The target was a rhodanese domain-containing protein from Candidatus Thorarchaeota, possibly just one domain of it. The site was a mostly helical surface, and the binder was a nanobody, numbered here sequentially along its chain.

Target sequence: MVDGSNLAYHLAPSGIPRVRNLIVGYQSLTKAGYRVITVISAALSHNIDQPDVLQGLIDRGQVIKAESGTNDDLTIIRIAQRDNADIVSNDRFLEWRDRYPWLESRLKRYRMTPSGLILSRSLGVQQKR

Starting nanobody: QVQLQESGGGLVQPGGSLRLSCIASGRTSSLFSIGWFRQVPGKERTFVSGITGFADNTYYVNSVKGRFTISRDRAKNTVYLQMNSLKPEDTAVYYCAALSVEDVKYYWGQGTQVTVSS

Folding the sequences together gives this model.
């Protein structure tokens, strides 16, 4: 599972989040054999560079938009817990660690490269088999 | 640039089946996803089904799950939508759509009419 707002803002020029990062992340992770679901903040739809493309990803269920007025981190944590999934994000979720101790072992950091997304704590982060 | 050509629409009775085809041509190596949208007159196009990524992950709108099946023949650059157990509410113009990773843009076909009527 991907923290989509964290990924969209990654190295974004002028701070404008990019839908391209979501697409490249999805493509890289599926090529590596993961099943991918992306979660975004409600605010991202208003700030992203191509909101019509993002809306298309939401409408098909590839991207889950957190409800307005909800905590984005909590939405990510609850979905990952329900699905027994890893979380891909460069956010450390430190304020949630006491309530959700499993976060430390399931949180996977990433780098964006010219060839795509690479997981930094990588090789044990396969979709569960 | 990508061109899309739909075929397979027509008139069918409720409970019947149709198979739609979409042939992609041009810069098809950059395609992230290919899928189907539909449009009822006076309303905006809505997502029906898509096939995405290297693993051919499939997506469906809830109203067609279990009835429609999307598949891809990569050798023919063709995507199929098998539509079973058709209902009158499935009546629409069906558009093939593709999303390119290079330009992050949708490309559209011209549409094919599907009519489900007694």
């Amino acid at each position: 599972m991907v923290d989509g707002s964290n990924l969209a803002y990654h190295l974004a020029p002028s701070g404008i989040p990019r839908v391209r990062n979501l697409i490249v992340g999805y493509q890289s992770l599926t090529k590596a054999g993961y099943r991918v679901i992306t979660v975004i903040s409600a605010a991202l739809s208003h700030n992203i560079d191509q909101p019509d493309v993002l809306q298309g990803l939401i409408d098909r269920g590839q991207v889950i938009k957190a409800e307005s007025g909800t905590n984005d981190d909590l939405t990510i944590i609850r979905i990952a817990q329900r699905d027994n999934a890893d979380i891909v994000s460069n956010d450390r979720f430190l304020e949630w660690r006491d309530r959700y101790p499993w976060l430390e072992s399931r949180l996977k950091r990433y780098r964006m490269t010219p060839s795509g997304l690479i997981l930094s704590r990588s090789l044990g982060v396969q979709q569960k088999r | 640039q990508v061109q899309l050509q739909e075929s397979g629409g027509g008139l069918v009775q409720p409970g019947g089946s149709l198979r739609l085809s979409c042939i992609a041509s041009g810069r098809t190596s950059s395609l992230f996803s290919i899928g189907w949208f539909r449009q009822v007159p006076g309303k905006e196009r809505t997502f029906v089904s898509g096939i995405t990524g290297f693993a051919d992950n499939t997506y469906y709108v809830n109203s067609v799950k279990g009835r429609f099946t999307i598949s891809r023949d990569r050798a023919k650059n063709t995507v199929y939508l098998q539509m079973n157990s058709l209902k009158p509410e499935d009546t629409a113009v069906y558009y093939c759509a593709a999303l390119s990773v290079e330009d992050v843009k949708y490309y559209w076909g011209q549409g094919t009419q599907v009519t489900v009527s007694s």

On the target, the site mixed hydrophobic residues such as Ile23, Tyr26 and Val53 with charged ones such as Arg20, Lys31 and Arg60. Every structure and outcome here was predicted by computer, and none was tested experimentally.

## Mutant 1

The predicted binding verdict for p.Phe32Tyr, in CDR1, was roughly steady. Both rings packed against the target's Ile23, Tyr26, Gln27 and Gln62. The added hydroxyl hydrogen-bonded to Gln62 without evident benefit, so the baseline, the best design so far, kept phenylalanine.

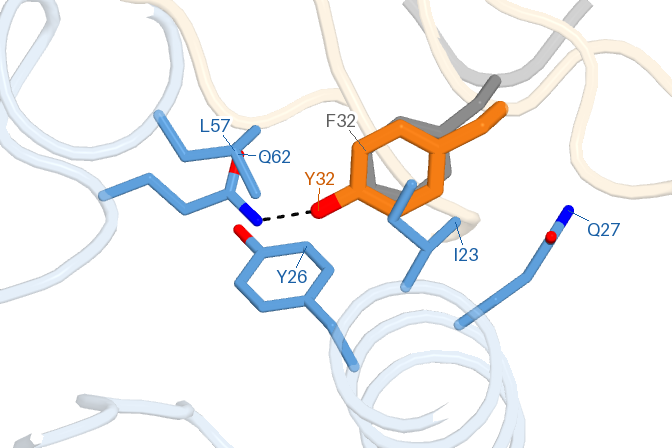
The p.Phe32Tyr mutation near Ile23, Tyr26, Gln27 and Gln62, with the old side chain gray, the new one orange and target residues blue. Here and below, any dashes link polar atoms that lie close in one sampled model; some don't hold up in repeat predictions, and the text doesn't count them.

## Mutant 2

I'd call p.Leu99Ile, in CDR3, a predicted winner, and it entered the baseline. Leucine had touched the target's Ile23 and Val53, whereas isoleucine touched only Val53. The binder's Tyr106 gained contact with Val53, while its Val104 lost that contact and a backbone hydrogen bond to the target's Gln50. Branching nearer the backbone may have resettled the loop favorably.

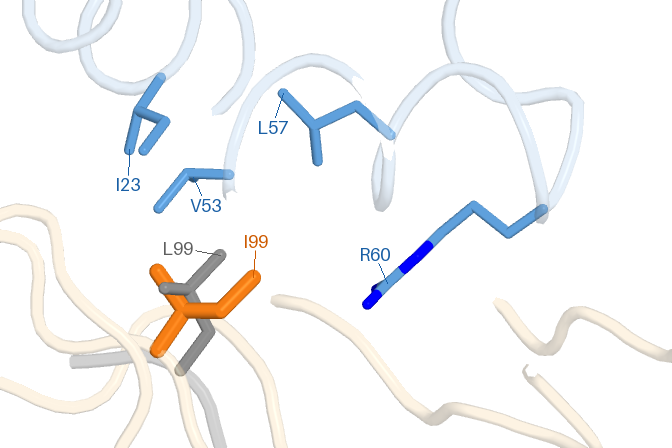
The p.Leu99Ile mutation near target Ile23 and Val53.

## Mutant 3

The CDR3 pair p.Glu102Met/p.Asp103Gly placed far below the baseline in predicted binding. Glu102 had only grazed the target's Arg20, and Asp103 had no stable contact, yet the mutant could not be positioned reliably. Lost negative charge or a looser loop might have mattered, but neither mutation could be singled out.

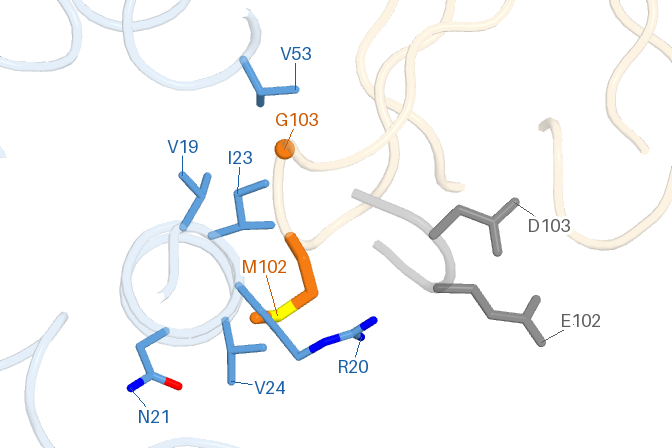
The p.Glu102Met/p.Asp103Gly mutant laid onto the earlier pose, near target Arg20 and Ile23.

## Mutant 4

The binder carrying p.Asp103Asn roughly matched the baseline in modelled binding. Neither side chain touched the target consistently, so this charge alone seemed dispensable. Aspartate stayed.

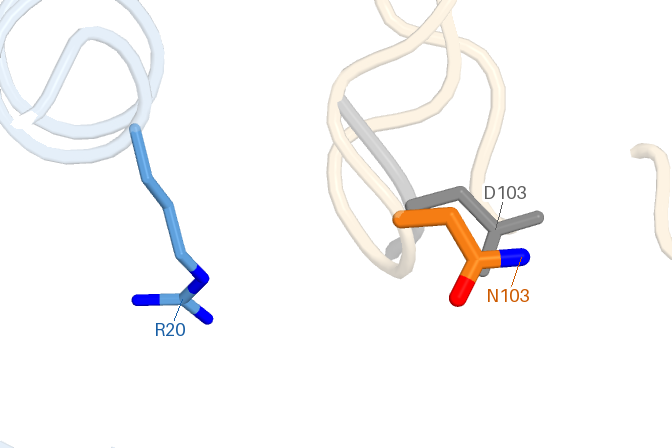
The p.Asp103Asn mutation with target Arg20.

## Mutant 5

Carrying p.Ile99Arg, the binder was predicted to bind far worse than the baseline. Isoleucine had rested against the target's Val53, while arginine gave no dependable pose. A long, charged side chain probably suited that hydrophobic spot poorly.

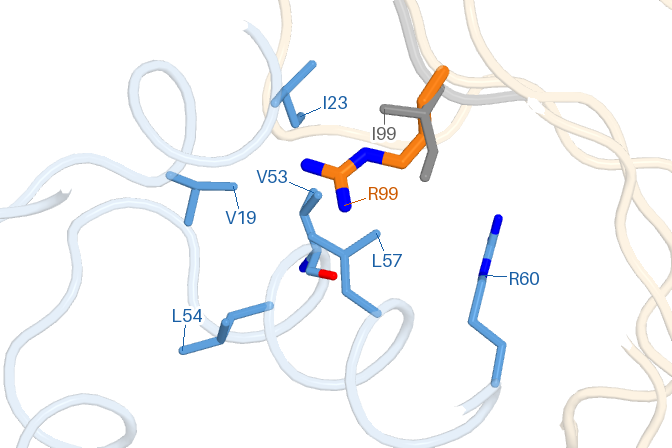
The p.Ile99Arg mutant laid onto the earlier pose, near target Ile23, Val53 and Arg60.

## Mutant 6

Consider p.Thr52Leu, in CDR2, which sharply lowered predicted affinity. Threonine had packed against the target's Tyr26 and hydrogen-bonded to Arg60. With leucine, bulkier and lacking a hydroxyl, the complex was uncertain, perhaps through crowding.

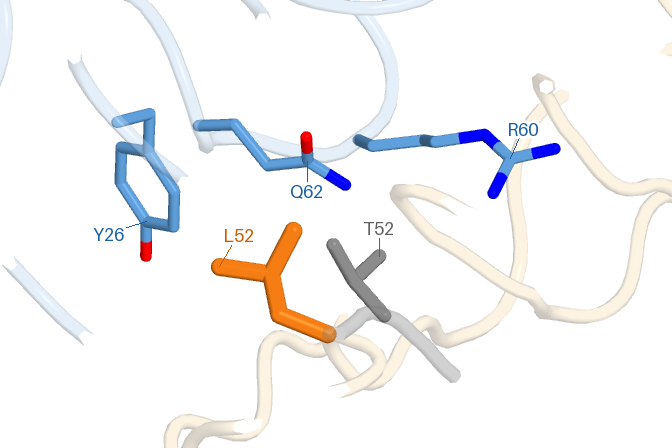
The p.Thr52Leu mutation near target Tyr26 and Arg60.

## Mutant 7

For p.Tyr106Phe, in CDR3, the computed verdict was much worse binding. Tyrosine had leaned on the target's Val53, and removing its hydroxyl left no convincing pose. That packing contact alone did not explain the loss.

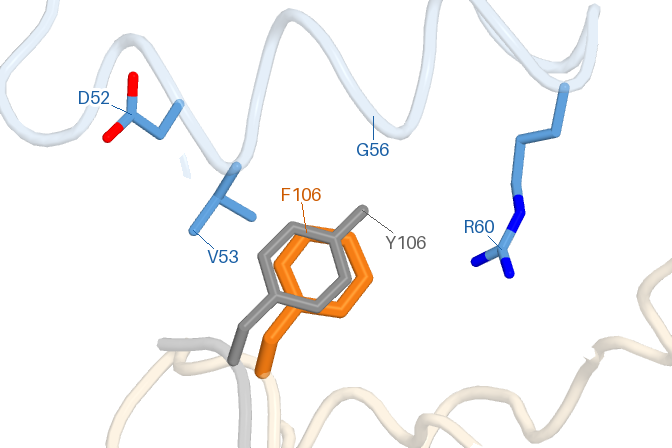
The p.Tyr106Phe mutation near target Asp52, Val53 and Gly56.

## Mutant 8

I'd call p.Tyr59Phe, in CDR2, a gain in predicted binding, and it was carried forward. The ring still lay against the target's Arg60 and Gln62, although the hydrogen bonds from binder Tyr59 and Asn57 to target Tyr26 disappeared. The hydroxyl may have cost more to remove from water than its bond repaid.

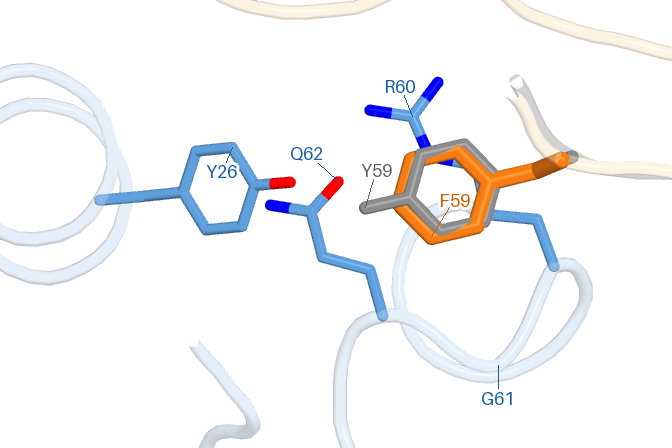
The p.Tyr59Phe mutation near target Tyr26, Arg60 and Gln62.

## Mutant 9

Predictions put p.Phe32Tyr/p.Ile99Gly far below the baseline. The binder's Phe32 had covered target Ile23, Tyr26 and Gln27, and its Ile99 had met Val53, but the mutant found no reliable placement. Because Tyr32 had been tolerated earlier, losing the side chain at 99 was the likelier cause.

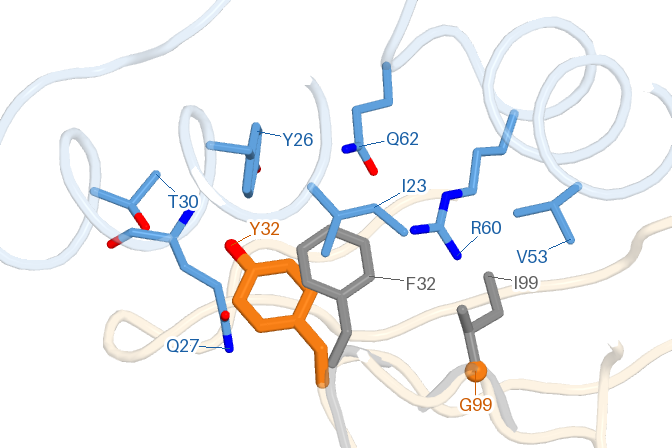
The p.Phe32Tyr/p.Ile99Gly mutant laid onto the earlier pose, near target Ile23, Tyr26 and Val53.

## Mutant 10

The binder with p.Phe59Leu fell far short of the baseline in modelled binding, and its position was unresolved. Phenylalanine had packed against the target's Arg60 and Gln62. Hydrophobicity alone was apparently insufficient there, perhaps because a flat ring stacks better against arginine.

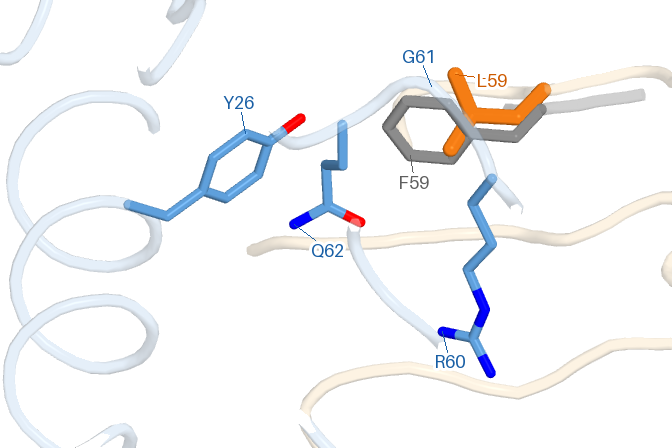
The p.Phe59Leu mutation near target Arg60 and Gln62.

## Mutant 11

Carrying p.Tyr106Phe, now alongside Phe59, the binder was predicted to bind worse than the baseline. Where tyrosine had touched the target's Val53, phenylalanine also reached Asp52 and Gly56, and binder Asn57 regained its bond to target Tyr26. These added contacts did not explain the decline, but tyrosine had now been preferred in both backgrounds.

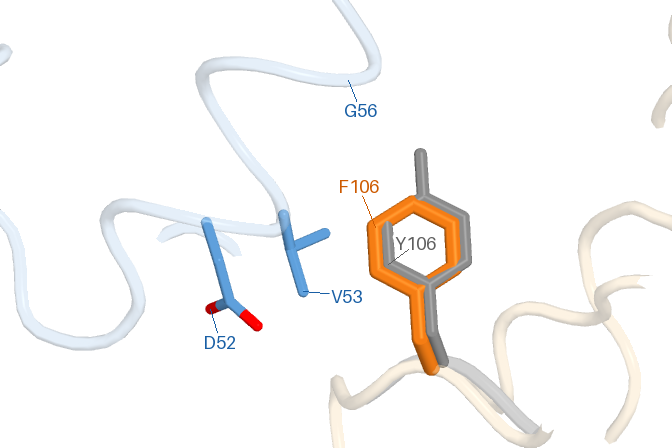
The p.Tyr106Phe mutation beside target Asp52, Val53 and Gly56.

## Mutant 12

Consider p.Thr52Leu/p.Ile99Glu, which greatly lowered computed affinity and left no credible pose. It replaced the threonine that met the target's Tyr26 and Arg60 and put a charge where isoleucine had met Val53. Leu52 had already fared badly alone, so the glutamate's share was unknown.

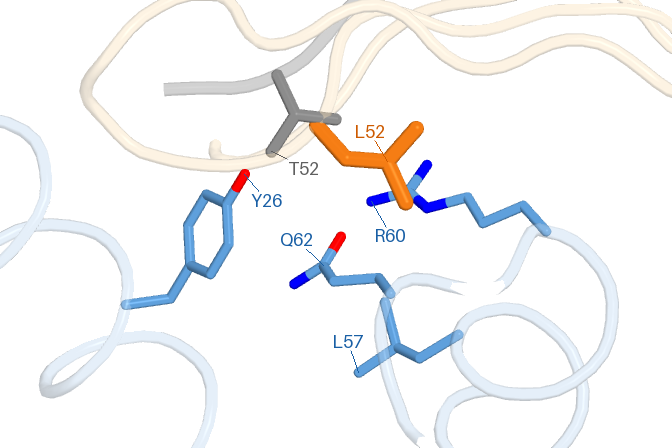
The p.Thr52Leu mutation near target Tyr26 and Arg60, with the mutant laid onto the earlier pose.

## Mutant 13

The predicted verdict for p.Ala55Val, in CDR2, was improved binding, and it joined the baseline. Alanine had hardly reached the target's Thr30, whereas valine packed against it, plausibly filling a gap. Binder Asn57 recovered its hydrogen bond to target Tyr26, while binder Thr52 lost its contacts with Tyr26 and Arg60.

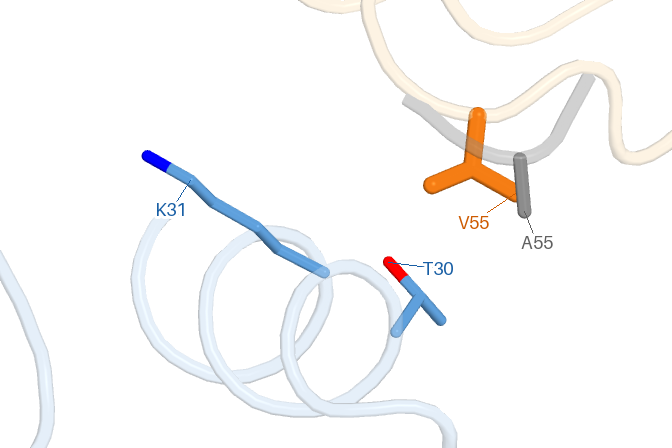
The p.Ala55Val mutation near target Thr30 and Lys31.

## Mutant 14

I'd call the reversion p.Phe59Tyr a predicted loser. The ring kept its packing with the target's Arg60 and Gln62, and the hydroxyl again bonded to Tyr26. Binder Val101 gained contact with target Ile23, but Phe32 lost Gln62 and Val55 lost Thr30. Satisfying the hydroxyl may have compromised packing elsewhere.

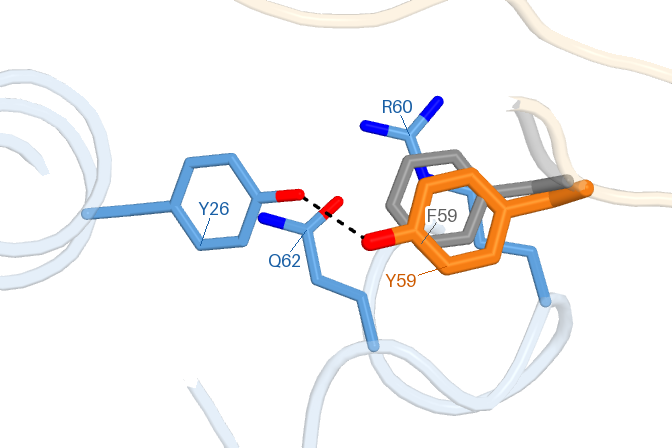
The p.Phe59Tyr mutation near target Tyr26, Arg60 and Gln62.

## Mutant 15

In modelled binding, p.Phe32Gly/p.Lys105Ser landed far below the baseline, without a trustworthy pose. The binder's Phe32 had spanned target Ile23, Tyr26, Gln27 and Gln62, while Lys105, in CDR3, only brushed Val53. Removing the ring seemed the likelier cause, although neither mutation was tried alone.

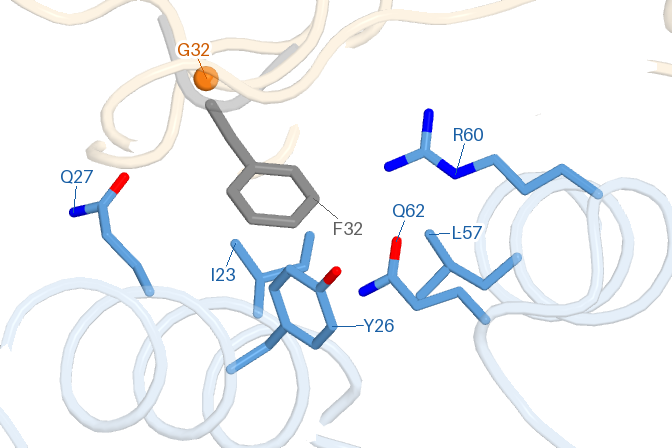
The p.Phe32Gly mutation near target Ile23, Tyr26, Gln27 and Gln62, with the mutant laid onto the earlier pose.

## Mutant 16

The binder carrying p.Gly53Val/p.Phe54Val, in CDR2, outperformed the baseline in predicted binding and replaced it. Binder position 53 made no lasting target contact before or after. At 54, phenylalanine had touched the target's Lys31, and valine reached Gln27 as well. Binder Val101 also regained a backbone hydrogen bond to target Arg20. A stiffer loop or a snugger fit could have helped, so the credit belonged to the pair.

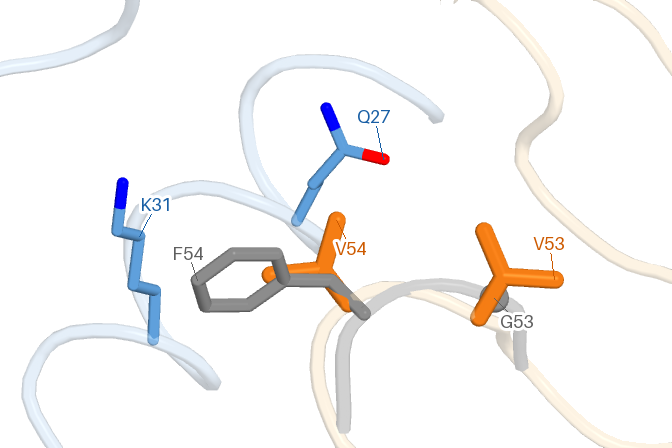
The p.Gly53Val/p.Phe54Val mutations with target Gln27 and Lys31.

## Mutant 17

Carrying p.Val54Thr, the binder was expected to bind much like the baseline. Threonine, similar in shape, kept the packing against the target's Lys31 and traded packing against Gln27 for a hydrogen bond. The exchange appeared even, and valine stayed.

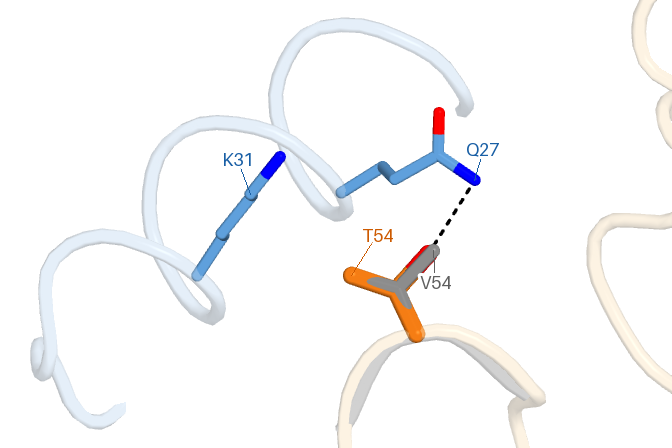
The p.Val54Thr mutation near target Gln27 and Lys31.

## What the predictions favored

The best design was mutant 16, carrying p.Gly53Val/p.Phe54Val/p.Ala55Val/p.Tyr59Phe/p.Leu99Ile. Its predicted binding was far better than the starting nanobody's, and its modelled interface was moderately confident.

Final nanobody: QVQLQESGGGLVQPGGSLRLSCIASGRTSSLFSIGWFRQVPGKERTFVSGITVVVDNTFYVNSVKGRFTISRDRAKNTVYLQMNSLKPEDTAVYYCAAISVEDVKYYWGQGTQVTVSS

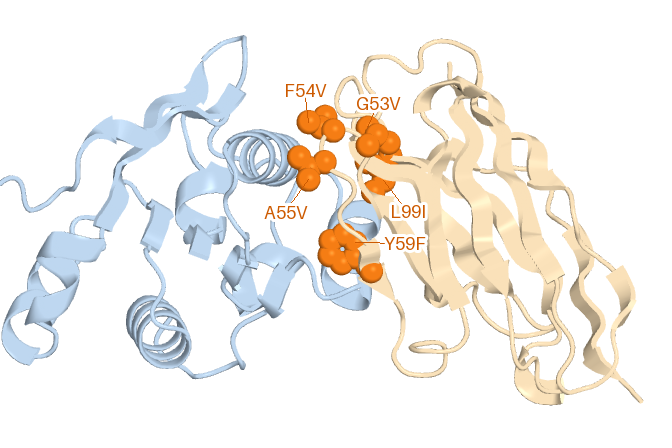
The whole final complex, with the target pale blue, the binder pale orange and side chains that differ from the start as orange spheres.

The predictions favored aromatic rings at binder position 32, against target Ile23, Tyr26 and Gln27, and at 59, against Arg60 and Gln62, where phenylalanine did best. Against the target's Val53, they favored isoleucine at 99 and tyrosine at 106. Along target Gln27, Thr30 and Lys31, they favored compact, branched side chains: valine at 55, and valine or threonine at 54, paired with valine at binder position 53.

Unmutated binder residues completed the interface. Ser33 and framework Phe47 met the target's Arg60, Asn57 bonded to Tyr26, the Val101 backbone bonded to Arg20, and Val104 packed against Val19, Arg20 and Gln50.

The predictions disfavored leucine at binder positions 52 and 59, arginine at 99 and phenylalanine at 106. Glycine at 32, 99 or 103 and glutamate at 99 were also suspect, though seen only in double mutants. Overall, this target seemed to reward well-fitted hydrophobic side chains more than added hydrogen bonds.